The target is a calcineurin-like phosphoesterase superfamily domain-containing protein from Oscillospiraceae.

Target sequence: MDAIKQMVKVAGFISDVHAEDIIFETSIMFFKRQGIKDIYCLGDFCDGYGNVDRIISRARNEGIISVKGNHDIWCLGGIMRNMPDSMTLADLSNDSIDFLKSLPKTREITTSTGSVLLCHGILDNEMARVCSDDYGYAIESNDDLQMFINGSYPSIMINGHTHRKMVKQIQDKTIINVGTLFREHNPSLTIVDFENKNVYFYDIIGGIVKDEPEVIELK

Starting minibinder sequence: GKEKEDGLTIKVKDENGEPATYEIKAKTDANGEITFSVYLIKNGKKTFIKDIDKARKILEKYEYPLMDMLDIDKGEFKQLMDELSDEKLKED

Here is the predicted structure of the unmutated complex.
């Protein structure tokens, strides 16, 4: 009996973890309580005050599918910012380094809505960004965004990087930014119901996932 | 505005494969003007890189972390590199 390729109907998303091991654990427990089986992380495990090794061990044990963020690349590249939250390779176990090295910049997943692109920034540019209040020239001059809009990519892209949750429609494309787990930037987690076409943003306040999500229809 | 000082330390290898470190600092003055310091640290010795073209090449190699550190976009970073001069590249 051959395995049938699984189509994702509903999934949990987190991003920009920044060593928030307690909030990461809280998010995983919430997804499990909601019956969510498919969990994705859109990168930036590194650079923060908590325990990245614990996060990565948890991500592996739960089968969390991930992509690489700009802070992960910098940490692996030996770049240390003069900031208290900066991390180096000496802060990571060999298993954690191997995990981070293995992460691609992009992934495609098959969902009830068709293929969906997962990345940290825009496409394979981990530094590219778009925000909900961008319009006009800001959209037109954003080369990576224009490549996504005009290219033969999936109609839905799910990303992070900006720490600002968003559902943005531009022409026939949709961008879902899942925000961040970083405690100083209004942490949240996201559930996307591809079958019923809804995005649920849950705020995390005081380390507790709020009961009522913000609900936005996927069109 | 407020004066700021930020920095990066980058572990590299020289042409012989031996460990070395670049230390990059950026200072923003009250008018928003940015100056850079670029040092090579090797064998316990810290050397200021005064050659504008060499310093520019090093700064451009680390464009993305510098853009993040300075909270600037790619166009702004390119302008800083184009305008790099003896007045903008200073010993700390």
């Amino acid at each position: 009996m051959d395995a049938i390729k699984q189509m994702v109907k509903v999934a949990g998303f987190i991003s920009d973890v920044h060593a928030e091991d307690i909030i990461f654990e809280t998010s995983i427990m919430f997804f499990k309580r909601q019956g969510i089986k498919d969990i994705y992380c859109l990168g930036d495990f590194c650079d923060g005050y908590g325990n990245v090794d614990r996060i990565i061990s948890r991500a592996r044990n739960e089968g969390i599918i991930s992509v690489k963020g700009n802070h992960d690349i910098w940490c692996l590249g030996g770049i240390m910012r003069n900031m208290p939250d900066s991390m180096t390779l000496a802060d990571l176990s060999n298993d954690s380094i191997d995990f981070l090295k293995s992460l691609p910049k992009t992934r495609e997943i098959t969902t009830s809505t068709g293929s969906v692109l997962l990345c940290h920034g825009i496409l394979d540019n981990e530094m590219a960004r778009v925000c909900s209040d961008d319009y006009g020239y800001a959209i037109e001059s954003n080369d990576d965004l224009q490549m996504f809009i005009n290219g033969s990519y999936p109609s839905i892209m799910i990303n992070g990087h900006t720490h600002r949750k968003m559902v943005k429609q531009i022409q026939d494309k949709t961008i879902i930014n899942v925000g961040t787990l970083f405690r100083e930037h209004n942490p949240s987690l996201t559930i996307v119901d591809f079958e019923n076409k809804n995005v649920y943003f849950y705020d995390i306040i005081g380390g507790i996932v709020k009961d009522e999500p913000e609900v936005i229809e996927l069109k | 505005g407020k004066e700021k000082e930020d920095g990066l330390t980058i572990k590299v290898k020289d042409e012989n494969g031996e460990p070395a470190t670049y230390e990059i600092k950026a200072k923003t003055d009250a008018n928003g003007e940015i100056t850079f310091s670029v040092y090579l640290i090797k064998n316990g010795k810290k050397t200021f890189i005064k050659d504008i073209d060499k310093a520019r090449k090093i700064l451009e190699k680390y464009e993305y972390p510098l853009m993040d550190m300075l909270d600037i976009d790619k166009g702004e970073f390119k302008q800083l590199m184009d305008e790099l001069s003896d007045e903008k590249l200073k010993e700390d």

Everything said here about binding comes from structures and outcomes that are computed, not measured.

What happens when the binder takes G7H and L8G in its first strand, together with Y62F in a loop?

Prediction: The mutant is expected to be a weaker binder than the starting design. Originally, G7 forms a backbone hydrogen bond with target N82, L8 rests against target R81, and Y62 against target I79. The mutant cannot be placed reliably on the target, and any of the three mutations could be responsible.

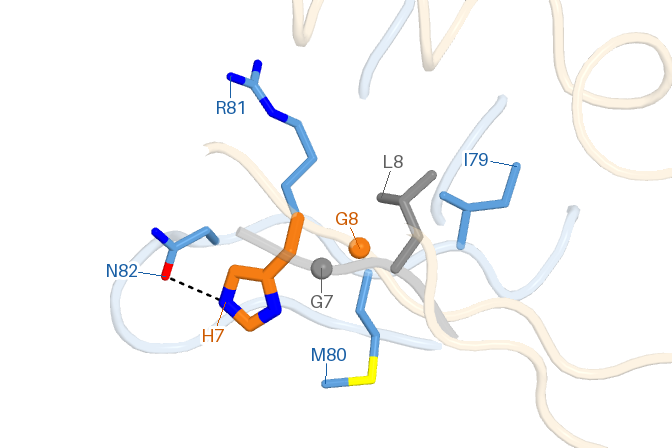
G7H and L8G near target I79, M80, R81 and N82, with old side chains gray, new ones orange and target residues blue. Dashes in these pictures mark polar contacts in a single prediction; a bond that most other predictions lack is treated as absent in the text.

How does the starting design respond to G7S alone?

Prediction: The modelled interaction gets weaker. Again no dependable bound structure emerges. Serine could in principle keep glycine's backbone bond to target N82, so this spot may need glycine's small size or flexibility.

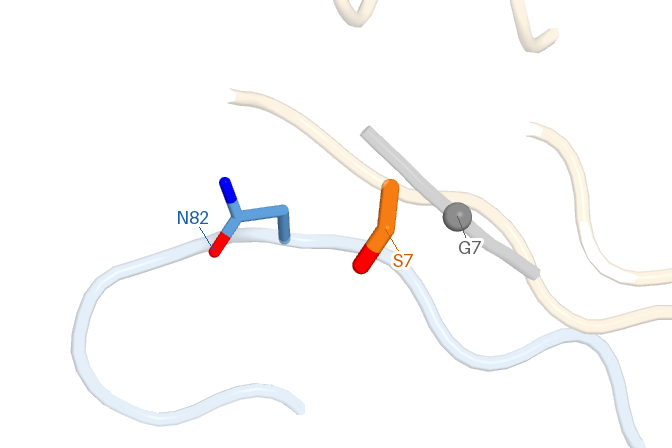
G7S beside target N82.

What about T9L and K11V in the first strand, with Y64D in the second helix?

Prediction: Predicted affinity is much higher. Binder positions 9 and 11 keep their backbone hydrogen bonds to target M80 and G78, and L9 adds side-chain contact with target N82. Where Y64 lay against target M127, D64 only grazes it and W74.

Elsewhere, binder D6 gains a salt bridge to target R81 as D68 loses its own, M69 settles against R81, and E23 hydrogen bonds to N82. The nonpolar side chains may help seat the strand, though no single mutation can be credited. This mutant becomes the current lead.

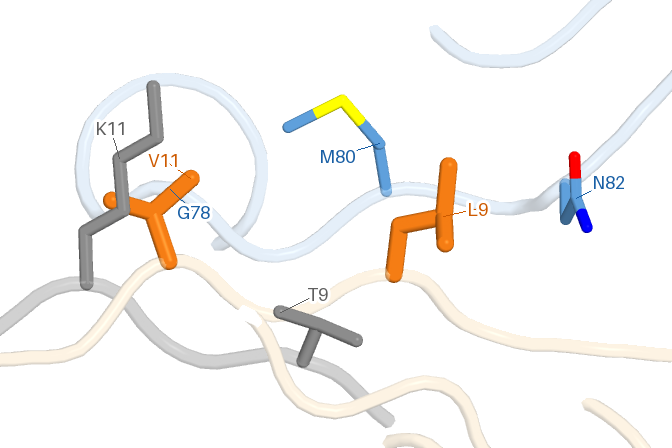
T9L and K11V with target G78, M80 and N82.

What does a larger ring, Y62W, do in the binder's loop?

Prediction: Predicted affinity decreases sharply. Y62 lies against target I79 in the current lead, whereas the tryptophan mutant has no trustworthy placement. The bulkier ring may not fit there.

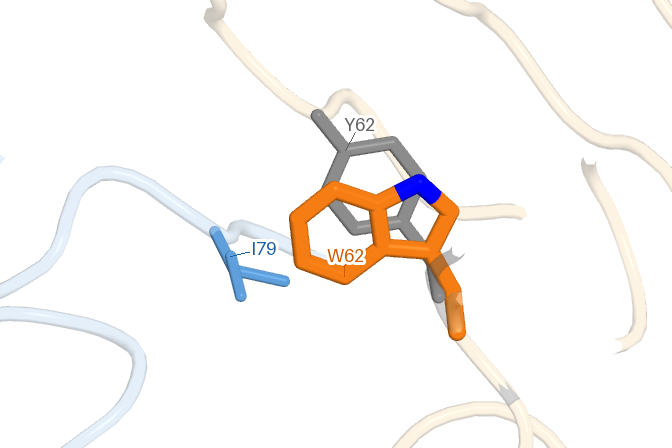
Y62W next to target I79.

And a smaller side chain at the same position, Y62T?

Prediction: This mutant is expected to be a much weaker binder. Its position on the target is also uncertain, and threonine is probably too short to cover target I79. Taken with tryptophan, this suggests a need for tyrosine's particular size and shape.

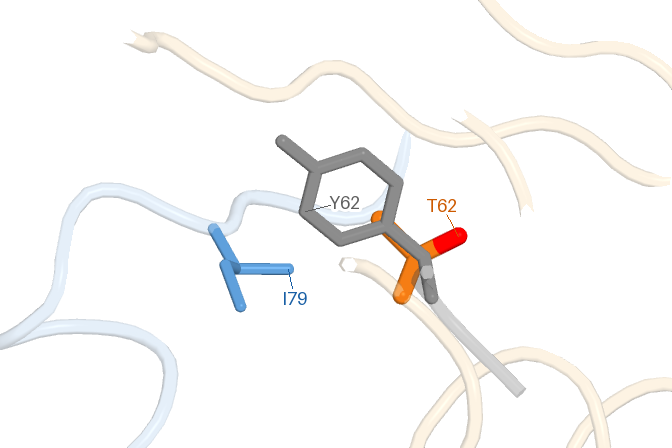
Y62T next to target I79.

How does D71E, in a binder loop, affect the complex?

Prediction: Predicted affinity increases. Binder D71 forms a salt bridge with target R129, yet the longer E71 has no lasting contact with the target. The contacts do not explain the gain. D71E is carried into the current lead.

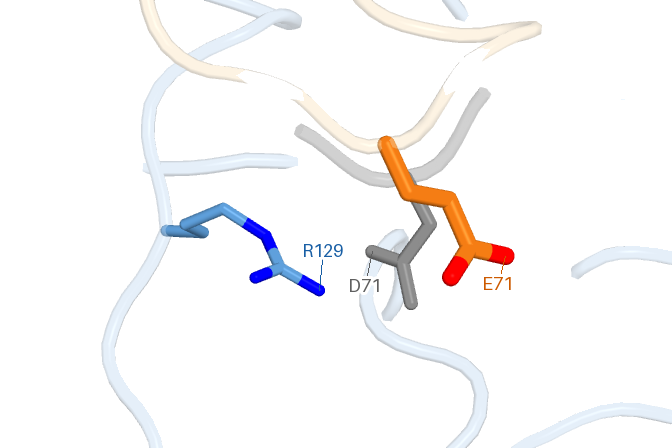
D71E with target R129.

What follows from the same substitution in the second helix, D68E?

Prediction: Predicted affinity is lower. Binder D68 hydrogen bonds to target H71 and leans on W74. E68 keeps these interactions, presses more against H71 and adds a hydrogen bond to target N70. Extra contacts evidently need not help; the longer, more flexible side chain may cost more to hold in place.

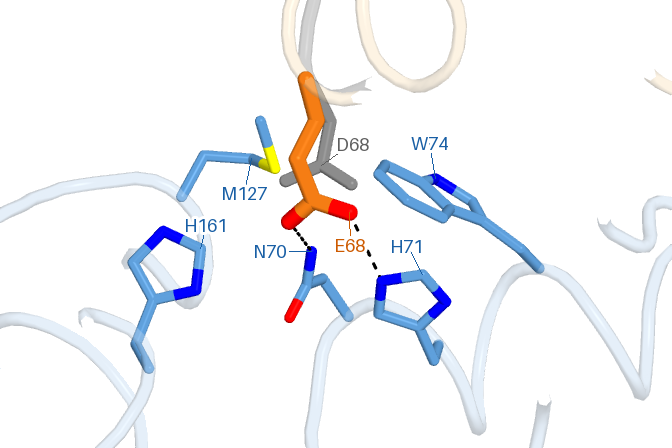
D68E among target N70, H71, W74, M127 and H161.

Suppose D68E comes with L9T and V11F in the first strand?

Prediction: The modelled interaction gets much weaker. The strand's backbone bonds survive, but T9 lies against target M80 instead of N82, and F11 reaches target M80 and T88. E68 retains the H71 and W74 contacts and forms a salt bridge with target R81.

Meanwhile, binder D6 and M69 let go of R81, and E23 loses its bond to N82. Binder D64 meets target W74 but also nears target E126, a like charge. These shifts plausibly outweigh the new contacts, though the blame cannot be apportioned.

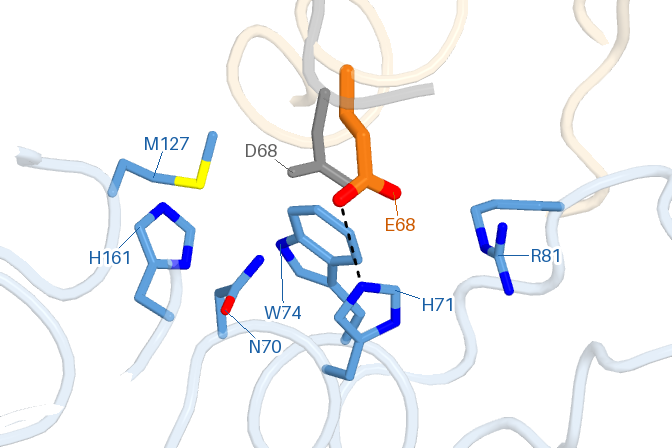
D68E with target N70, H71, W74, R81, M127 and H161.

What is the effect of E63P, at the start of the binder's second helix?

Prediction: The mutant is expected to be a stronger binder. Neither glutamate nor proline makes steady contact with the target, so the benefit is presumably indirect. Proline often suits the first turn of a helix and may steady the neighbouring Y62 and P65. E63P joins the current lead.

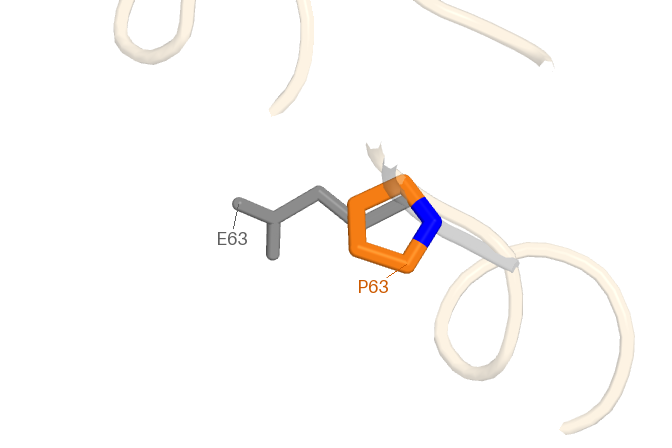
E63P, with no target residue close enough to be drawn.

How does V11L fare alongside E23K and K25R in the second strand?

Prediction: Predicted affinity is far lower. L11 keeps the backbone bond to target G78 and adds contact with G78 and M80. Binder position 25 only brushes target N82 either way. K23, however, loses the hydrogen bond that E23 makes to N82. That loss is a plausible cause, but the larger L11 may also matter.

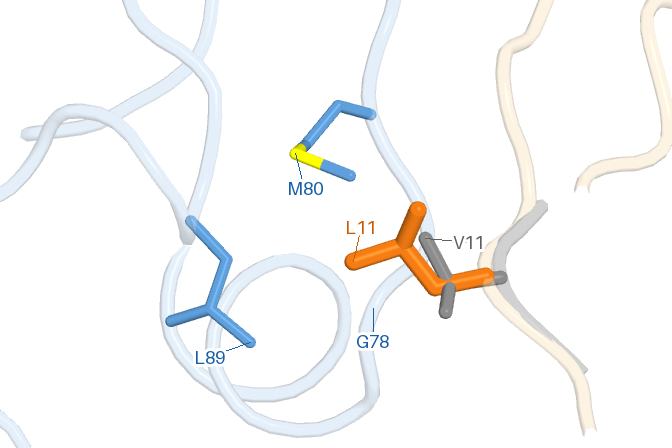
V11L with target G78, M80 and L89.

What if L8H and L9Y are combined with E23Q?

Prediction: Predicted affinity decreases greatly. In the current lead, L8 rests on target R81, L9 contacts N82 while its backbone pairs with M80, and E23 bonds to N82. The mutant yields no reliable complex. Two polar rings may suit this strand poorly, but their effects cannot be separated from that of E23Q.

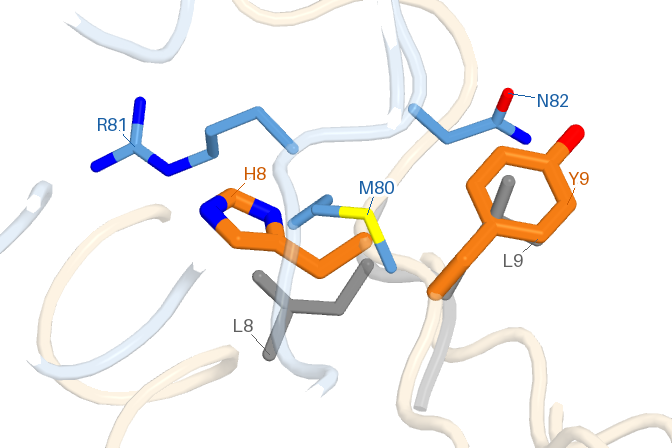
L9Y and L8H laid onto the earlier design's pose, with target M80, R81 and N82.

What does the first strand make of L8Q on its own?

Prediction: The modelled interaction gets far weaker. With glutamine replacing the leucine that touches target R81, the binding arrangement becomes uncertain. Although arginine is charged, its stem is hydrocarbon, and leucine probably covers it better than a polar amide does.

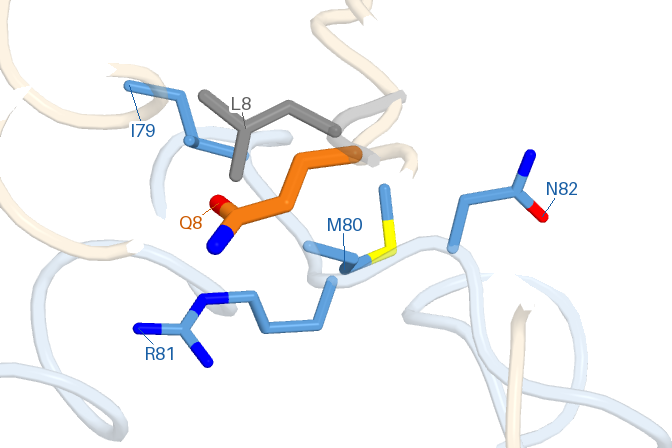
L8Q laid onto the earlier design's pose, with target I79, M80, R81 and N82.

One residue along, what happens with L9M?

Prediction: Predicted affinity is lower. Like leucine, M9 pairs its backbone with target M80 and touches N82, so the contacts offer no explanation. Leucine's branched, less flexible shape may simply fit better.

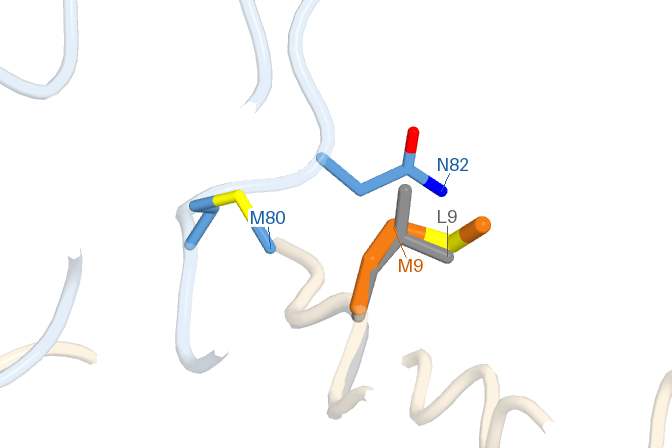
L9M with target M80 and N82.

How do L8V, I10V and V11F act together along this strand?

Prediction: The mutant is expected to be a far weaker binder. V8 gives up leucine's close fit against target R81 and only skims target residues 79 to 82. V10 still meets target I79, while F11 keeps its backbone bond and spreads over target G78, M80 and T88. The shortened position 8 is a reasonable suspect, although it is not tested alone.

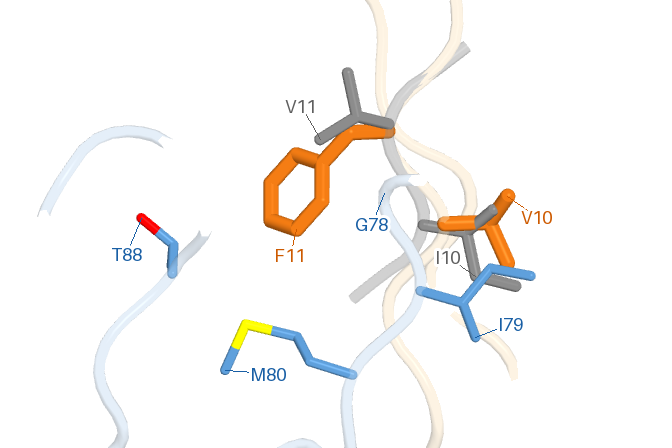
V11F and I10V with target G78, I79, M80 and T88.

What comes of P65L in the binder's second helix?

Prediction: Predicted affinity decreases steeply. P65 nestles against target W74 and I79, and the leucine mutant finds no convincing placement. Both residues are nonpolar, so proline's compact ring or its hold on the backbone is probably what counts.

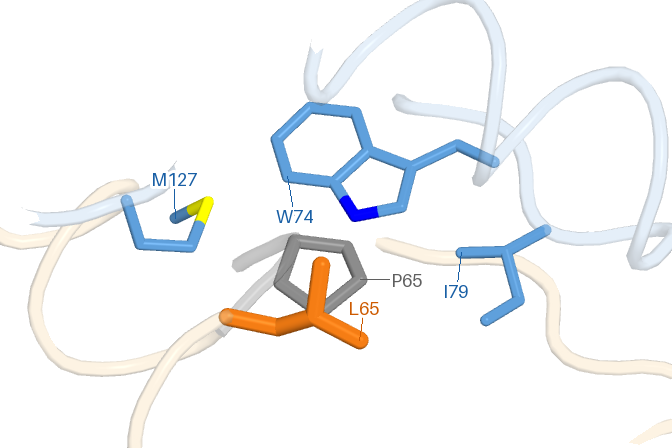
P65L with target W74, I79 and M127.

And P65F, accompanied by L8H and L9M?

Prediction: Predicted affinity is much lower. These mutations replace the binder's contacts with target W74 and I79, R81, and N82, respectively, and the resulting complex is too uncertain to interpret. L9M is already unfavorable alone, and the other two alter positions that appear sensitive, so all could contribute.

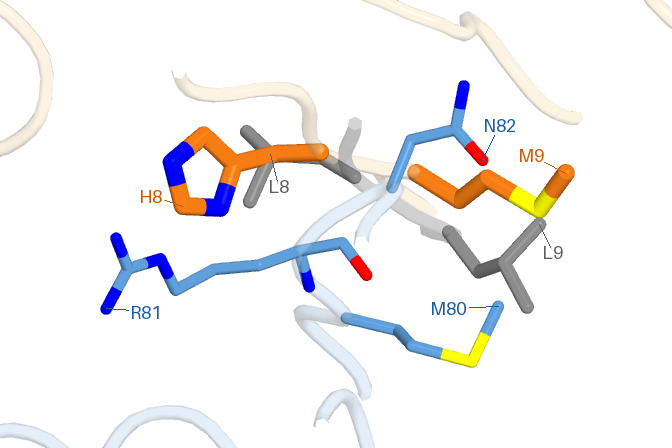
L9M and L8H with target M80, R81 and N82.

What happens with E23K, Y62E and M69W, spread over a strand, a loop and a helix?

Prediction: The modelled interaction gets much weaker. In the current lead, E23 bonds to target N82, Y62 covers I79, and M69 lies along R81. The mutant cannot be positioned with confidence. A reversed charge, an acid beside nonpolar I79 and a bulky ring near R81 are all possible causes.

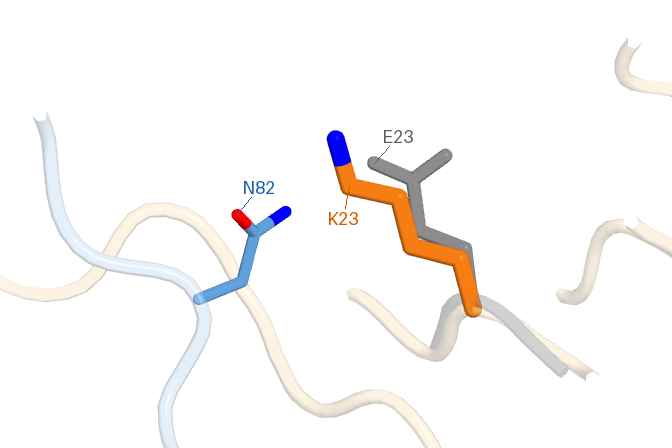
E23K laid onto the earlier design's pose, with target N82.

How does D64S, in the second helix, change things?

Prediction: Predicted affinity is far lower. Binder D64, which by now rests against target M127, gives way to a serine that touches W74 instead. This small shift hardly explains so large a drop. Aspartate may also stabilize the start of the helix through its negative charge.

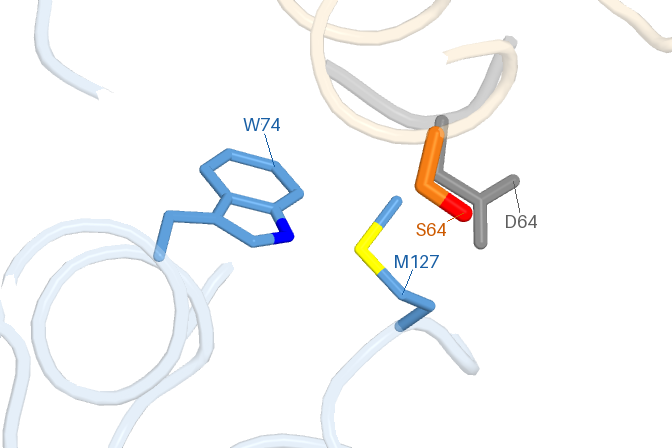
D64S with target W74 and M127.

The best design overall is the current lead, carrying T9L, K11V, E63P, Y64D and D71E. It is expected to be a much stronger binder than the starting design, and its interface is modelled with confidence.

Final sequence: GKEKEDGLLIVVKDENGEPATYEIKAKTDANGEITFSVYLIKNGKKTFIKDIDKARKILEKYPDPLMDMLEIDKGEFKQLMDELSDEKLKED

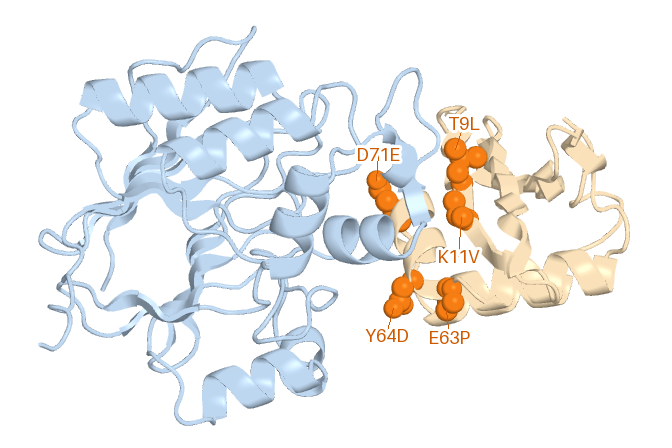
The final complex, with the target pale blue, the binder pale orange and side chains that differ from the start as orange spheres.

So what does this target want from a binder? The predictions favor a strand that pairs through the backbones of binder positions 7, 9 and 11 with target N82, M80 and G78. Along it they favor glycine at 7, leucine at 8 against R81, and leucine at 9 against N82. The best design also has nonpolar I10 on target I79, compact V11, and E23 hydrogen bonding to N82, though these are only varied in combinations.

On the loop and helix, the predictions favor tyrosine at binder position 62 against target I79, aspartate over serine at 64 by M127, and proline at 65 against W74 and I79. The short acid D68 bonds to target H71, touches W74 and, in the final model, again forms a salt bridge with R81, which M69 also contacts. P63 and E71 improve predicted affinity without steady target contact.

The predictions argue against adding a side chain at binder position 7, making 8 polar, resizing 62, replacing P65 or lengthening D68. Larger residues at 11 and lysine at 23 appear only in mutants with much lower predicted affinity, so they also deserve caution, even when the mutant gains contacts.